User: The target is a VOC domain-containing protein. Where does this nanobody meet it?

Target sequence: MRARRITANLKVADVGAAKNFYSDYLGLSTEEFNMGWVARYTSPDTGANVQLVTHDATAAEDSVISVHTDDVDGAYEEARRLGYEIVHPITTEEWGVRRFLVRAPDGNVVNIVRHRD

Starting nanobody: EVQLVESGGGLVQPGRSLTLSCAASGFTVSSYYMGWYRQAPGKQRELVAAIYSGTTYYADSVKGRFTISRDNAKNSIYLQMNSLRPEDTALYYCARASAGAGDFFNFVWGQGTQVTVSS

Predicted starting complex, target first:
């Protein structure tokens, strides 16, 4: 598979309480979106960003990064062929994104995603 | 072609109400993250309210005063703004984003509608 973009997912108890370190100290002052349980903070100058999350929307486990790829189905079949642990089966979520969660051999959970057109 | 057209802005006195509308074309609003953002002069654009699926979000500065809603039949979203204050003065934008798994991306923006709150 080929990663197009990686987004860090930082687990926090509460986005509103946690955000000032990232937005103010790290200068990630653009809140691109916030739904309460997830928000993205981005540097307006560089595009550097993080997401703050309380829990994954549909999966039982949280991922430490999201990896965007154009061929998520091929990535899923490759992960299965290589014997990696599938934490969340490949699914087209109700909001139209197709993704799966995989556990790396080091224990980190990774969200592999292709967004809708 | 995807388009968002805002309307309903204007000059109002403090304490009054306005309803902003965003008419969408080229996509179905119910399938996307939809948000209201605002930008005051010399400031960054900031999120005001968002709606996605059955969930809404409001910035602390507007919670209890503003309400986002969606009308699927009219393919539109609205922002009801009550108890308006001078600090609500801004250019208000409608935005659409594709939803990811804990991510929203590929933002499309309207041209904006001006709200001015002044005595």
């Amino acid at each position: 598979m080929r990663a197009r973009r990686i987004t860090a997912n930082l687990k926090v108890a509460d986005v509103g309480a946690a955000k000032n370190f990232y937005s103010d100290y790290l200068g990630l002052s653009t809140e691109e979106f916030n739904m309460g349980w997830v928000a993205r903070y981005t540097s307006p100058d560089t595009g550097a960003n993080v997401q703050l999350v309380t829990h994954d929307a549909t999966a039982a486990e949280d991922s430490v990064i999201s990896v965007h790829t154009d061929d998520v189905d091929g990535a899923y079949e490759e992960a299965r062929r290589l014997g990696y642990e599938i934490v969340h089966p490949i699914t087209t979520e109700e909001w139209g994104v197709r993704r799966f969660l995989v556990r790396a051999p080091d224990g980190n959970v990774v969200n592999i995603v292709r967004h809708r057109d | 072609e995807v388009q968002l057209v805002e309307s309903g802005g204007g000059l109002v006195q403090p304490g009054r109400s306005l309803t902003l509308s965003c008419a969408a074309s080229g996509f179905t609003v119910s399938s996307y993250y939809m948000g209201w953002y605002r930008q005051a002069p010399g400031k960054q654009r900031e999120l005001v309210a968002a709606i996605y699926s059955g969930t809404t979000y409001y910035a602390d500065s507007v919670k209890g005063r503003f309400t986002i809603s969606r009308d699927n039949a009219k393919n539109s979203i609205y922002l009801q703004m009550n108890s308006l204050r001078p600090e609500d003065t801004a250019l208000y934008y409608c935005a659409r984003a594709s939803a990811g798994a804990g991510d929203f991306f590929n933002f499309v923006w309207g041209q904006g509608t001006q709200v001015t709150v002044s005595s």

Reply: The site spans strands and loops. Binder aromatics gather around the target's nonpolar F33 and M35, while CDR3 reaches target W95 and pairs its own D103 with target R40. Numbering is sequential along each chain, without an antibody scheme. All structures and binding effects here are computed, not measured.

User: What does Y33D+A50L do?

Reply: Binder Y33 in CDR1 rests against target F33 and M35, and A50 in CDR2 grazes target N34 and M35. The pair is predicted to bind far worse, with no reliable placement. A charge beside nonpolar residues or crowding by leucine could be responsible.

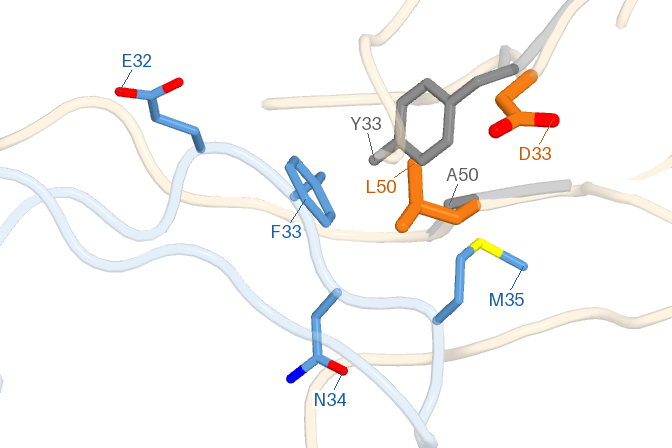
Y33D+A50L overlaid on the earlier pose near target F33, N34 and M35, with old side chains gray, new ones orange and target residues blue. Throughout, dashed lines are the polar contacts of just the one model drawn; the text follows the consensus of the predictions, so the two can differ.

User: And Y33E+A101G?

Reply: This replaces the same tyrosine along with CDR3's A101, which lies against target R99. Predicted affinity falls sharply, and the docking is uncertain. Glutamate probably suits the nonpolar patch poorly, but this step cannot separate the changes.

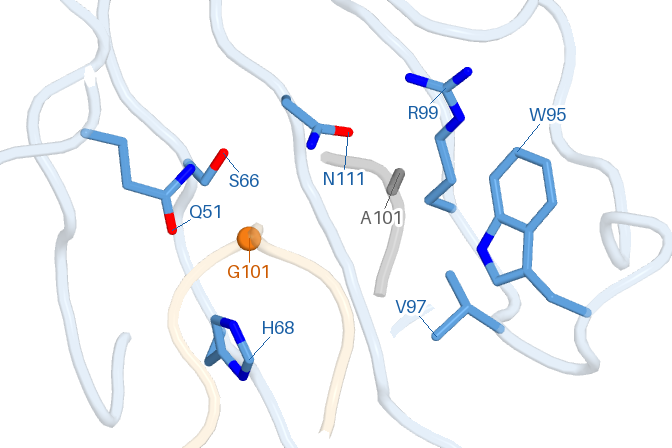
A101G overlaid on the earlier pose near target W95, V97, R99 and N111.

User: What about A99I?

Reply: Binder A99 in CDR3 sits against target W95. The variant heavily underperforms in silico and has no dependable pose. A side chain that branches so near the backbone may not fit there.

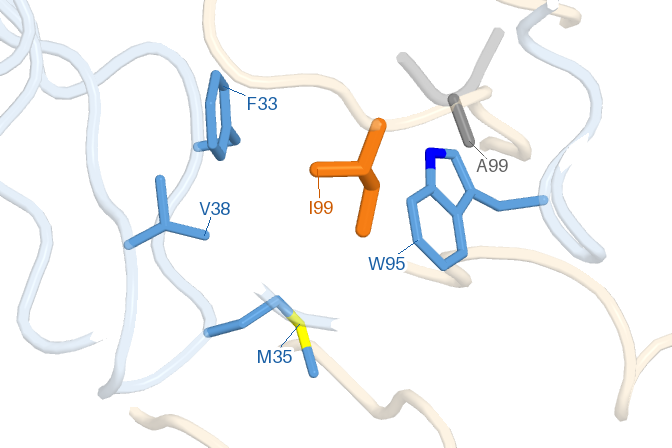
A99I with target F33, M35, V38 and W95.

User: How does T56P fare?

Reply: T56 in CDR2 only brushes target M35. Predicted binding is much weaker, and the complex is poorly defined. That faint contact explains little, but proline may distort the backbone carrying binder T55 and Y57, which both touch the target.

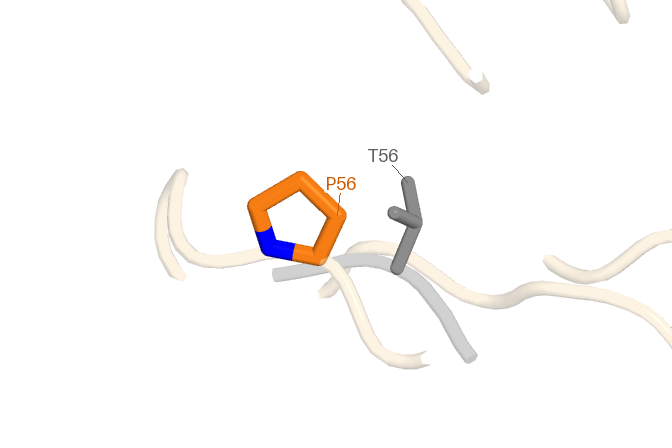
T56P, with no target residue close enough to draw.

User: What happens with S53R+F104S?

Reply: S53 in CDR2 has no lasting target contact. F104 in CDR3 presses against target F33 and M35, and its backbone hydrogen-bonds to target R40. Predicted affinity drops steeply, with no trustworthy pose. Losing the ring's nonpolar cover is a plausible cause, though arginine may contribute.

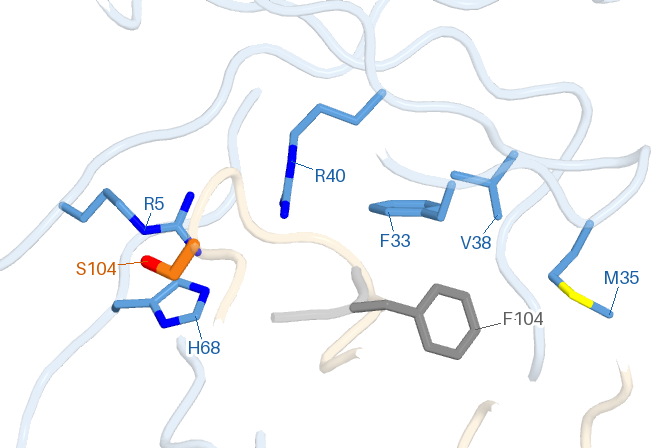
F104S overlaid on the earlier pose near target F33, M35 and R40.

User: And Y57I?

Reply: Y57 in CDR2 lies along target N34, M35 and G36, hydrogen-bonding to N34. The variant is predicted to bind much worse and cannot be placed reliably. Isoleucine lacks both the flat ring and the hydroxyl that seem to suit this loop.

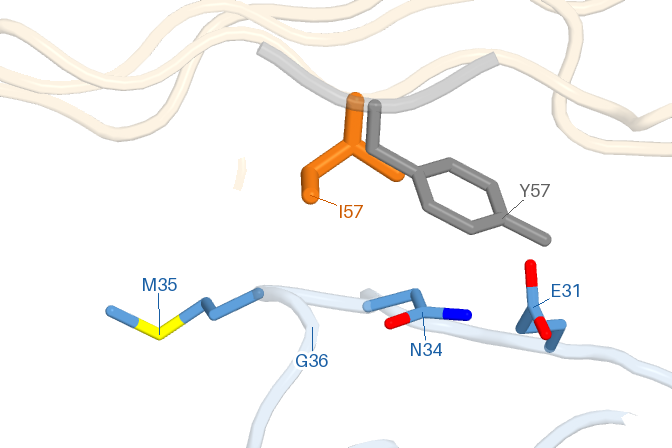
Y57I beside target N34, M35 and G36.

User: What does A101G do alone?

Reply: It removes the binder methyl group that meets target R99. Predicted binding is far weaker, with no settled pose, so this change is damaging even without Y33E. Glycine may both leave a gap and loosen CDR3.

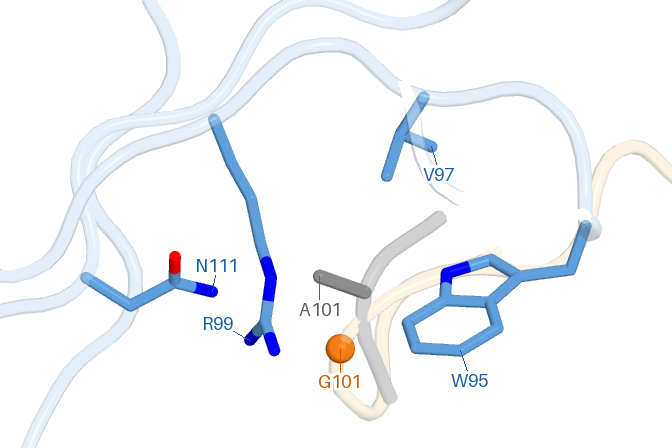
A101G with target W95, V97, R99 and N111.

User: How about Y52V?

Reply: Y52 in CDR2 leans on target M35. The variant underperforms in silico. Valine touches target M35 and W95, but the pose shifts. Despite new hydrogen bonds to target R116 and E94, binder Y33 and T55 lose target M35, and binder Q44 loses its bond to target T30. A larger side chain may be needed to hold the original arrangement.

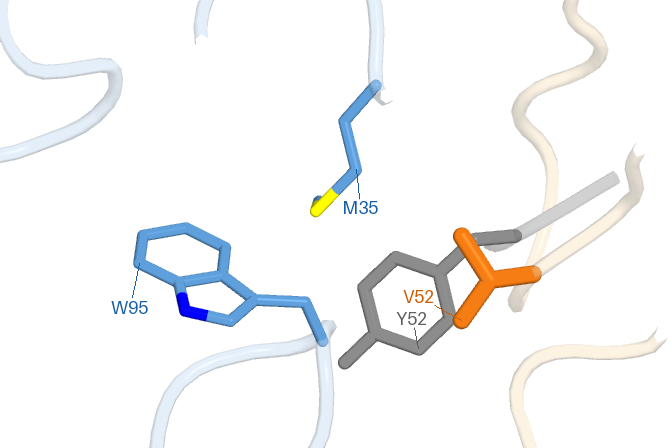
Y52V with target M35 and W95.

User: What comes of T55S+G102R?

Reply: T55 in CDR2 contacts target M35, and the backbone of CDR3's G102 hydrogen-bonds to target Q51. Predicted affinity falls a long way, leaving the placement uncertain. Arginine may not fit where glycine does, and serine gives up a methyl group; either could matter.

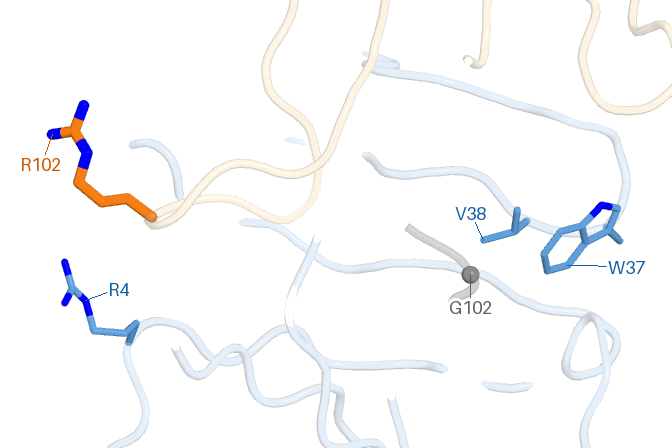
G102R overlaid on the earlier pose near target R4, W37 and V38.

User: And Y52F?

Reply: This removes the hydroxyl from the binder ring beside target M35. It is predicted to bind better and becomes the parent sequence. F52 touches target M35 and W95, and binder F105 gains contact with target R5. Valine also reaches W95, so the likely advantage is a ring that keeps its bulk while shedding a polar group in nonpolar surroundings.

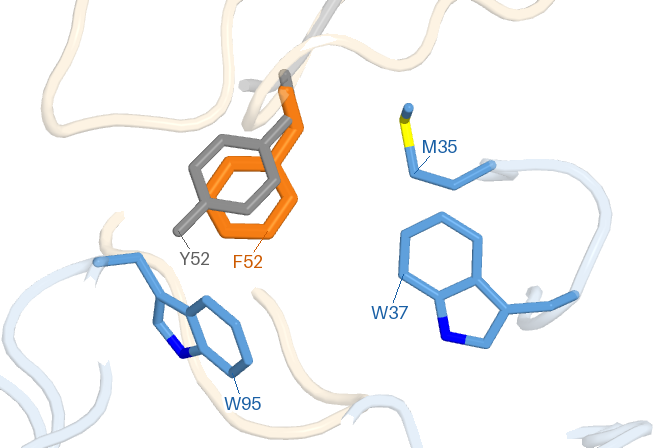
Y52F with target M35, W37 and W95.

User: What does A101G do in this parent sequence?

Reply: Binder A101 still rests on target R99. The variant underperforms in silico by a wide margin. Glycine merely skims target W37, S66, W95 and N111. Binder G100 loses its backbone hydrogen bond to target W95, and binder F107 leaves target F33, suggesting that alanine helps position much of CDR3.

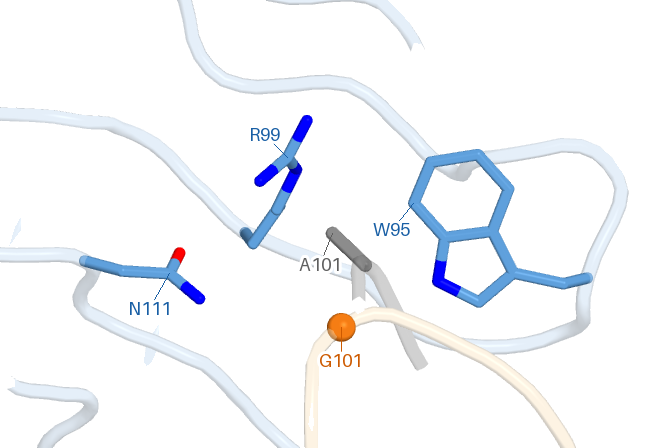
A101G near target W95, R99 and N111.

User: How does S31F+Y57T fare?

Reply: S31 in CDR1 hydrogen-bonds to target R116, while binder Y57 covers target N34 through G36. Predicted binding is much weaker, and no credible pose emerges. As with Y57I, losing the tyrosine may be costly, though S31F also removes a polar side chain.

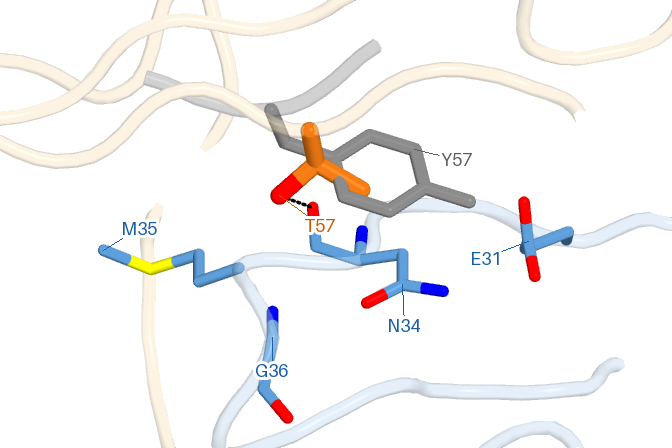
Y57T beside target N34, M35 and G36.

User: What about A50N?

Reply: Binder A50 makes only glancing contact with target N34 and M35. This variant is predicted to bind far worse. Asparagine hydrogen-bonds to the target's N34 backbone, but the pose shifts, adding contacts with target E31 and G96. Binder F52 and T55 lose target M35, and framework L47 loses target N34. The new bond apparently cannot repay the disrupted packing.

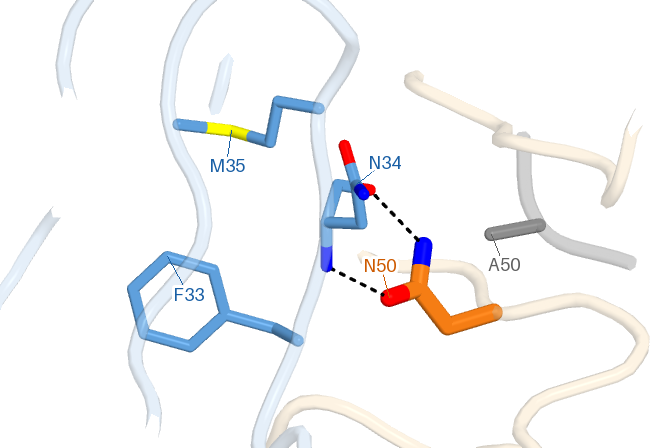
A50N with target F33, N34 and M35.

User: And S31N+F105Y?

Reply: Binder S31 hydrogen-bonds to target R116, and F105 in CDR3 lies against target R5 and H115. The pair greatly outperforms the parent sequence in silico, and both changes carry forward. N31 scarcely reaches target R116, while Y105 rests on target H115 and R116 and hydrogen-bonds to the R116 backbone. Binder A101 gains target V113, and binder D103 adds contact with target F33 and a hydrogen bond to H115. The new hydroxyl may anchor CDR3, but neither change is tested alone.

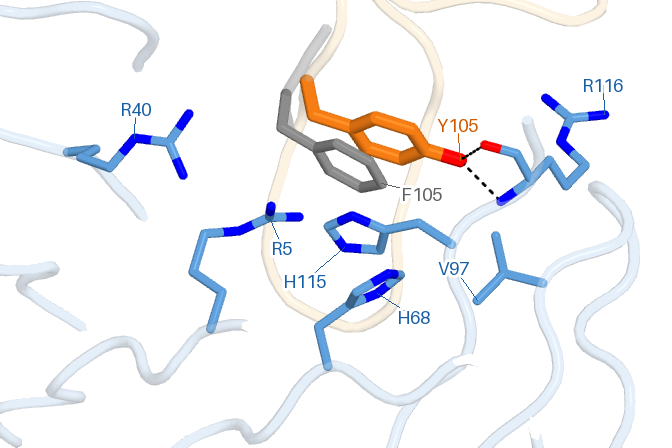
F105Y with target R5, H115 and R116.

User: What does S53R+A101G do?

Reply: Binder S53 has no consistent target partner. Binder A101 now touches target R99 and V113, with a backbone hydrogen bond to target N111. Predicted affinity falls. R53 finds no partner either. G101 bonds through its backbone to target E93 and N111 but loses alanine's packing, and binder G100 loses its bond to target W95. New contacts with target W95 and T30 apparently do not compensate. The earlier steps make glycine the likelier cause.

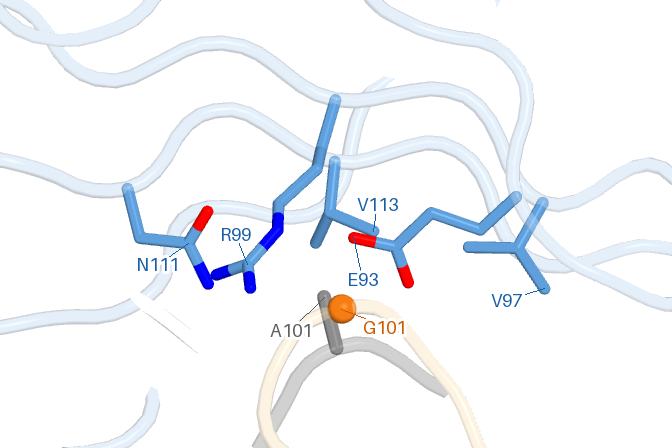
A101G with target E93, R99, N111 and V113.

User: How about A99M+Y105D?

Reply: Binder A99 touches target W95, and binder Y105 engages target H115 and R116. Predicted binding is weaker. M99 keeps W95, reaches target F33 and M35, and makes a backbone hydrogen bond to target R40, but D105 has no stable contact. Losing the tyrosine may outweigh methionine's additions, though their separate effects are unknown.

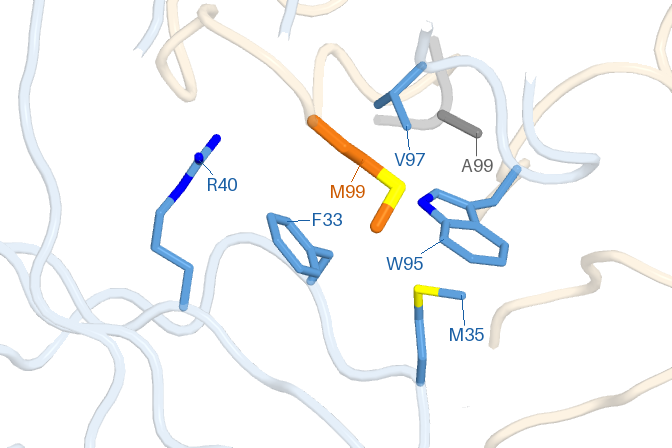
A99M near target F33, M35, R40 and W95, with the old binder overlaid on the new pose.

User: Which design comes out best overall?

Reply: The one carrying S31N+Y52F+F105Y. It is predicted to bind far better than the start, with a confidently modelled interface.

Final sequence: EVQLVESGGGLVQPGRSLTLSCAASGFTVSNYYMGWYRQAPGKQRELVAAIFSGTTYYADSVKGRFTISRDNAKNSIYLQMNSLRPEDTALYYCARASAGAGDFYNFVWGQGTQVTVSS

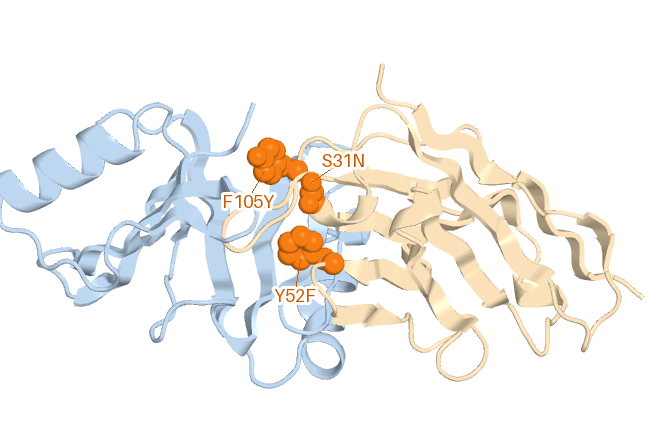
The whole final complex, with the target pale blue, the binder pale orange and side chains that differ from the start as orange spheres.

User: What does this target want from a binder?

Reply: The predictions favor aromatic cover around target F33 and M35, supplied by binder Y33, F52, Y57, F104 and F107. At binder position 52 they prefer phenylalanine to tyrosine or valine. They also favor binder Y105 against target H115 and R116, at least alongside binder N31.

Polar contacts complete the modelled interface: binder D103 forms a salt bridge with target R40, and framework Y37 and Q44 hydrogen-bond to the target's E32 backbone and S29, though no step changes these positions.

The predictions also favor keeping alanine at binder positions 50, 99 and 101, and possibly glycine at 102. They argue against glycine at 101, proline at 56, and trading interface rings for small or acidic side chains. An added hydrogen bond seems worth little if it pulls the binder off target M35.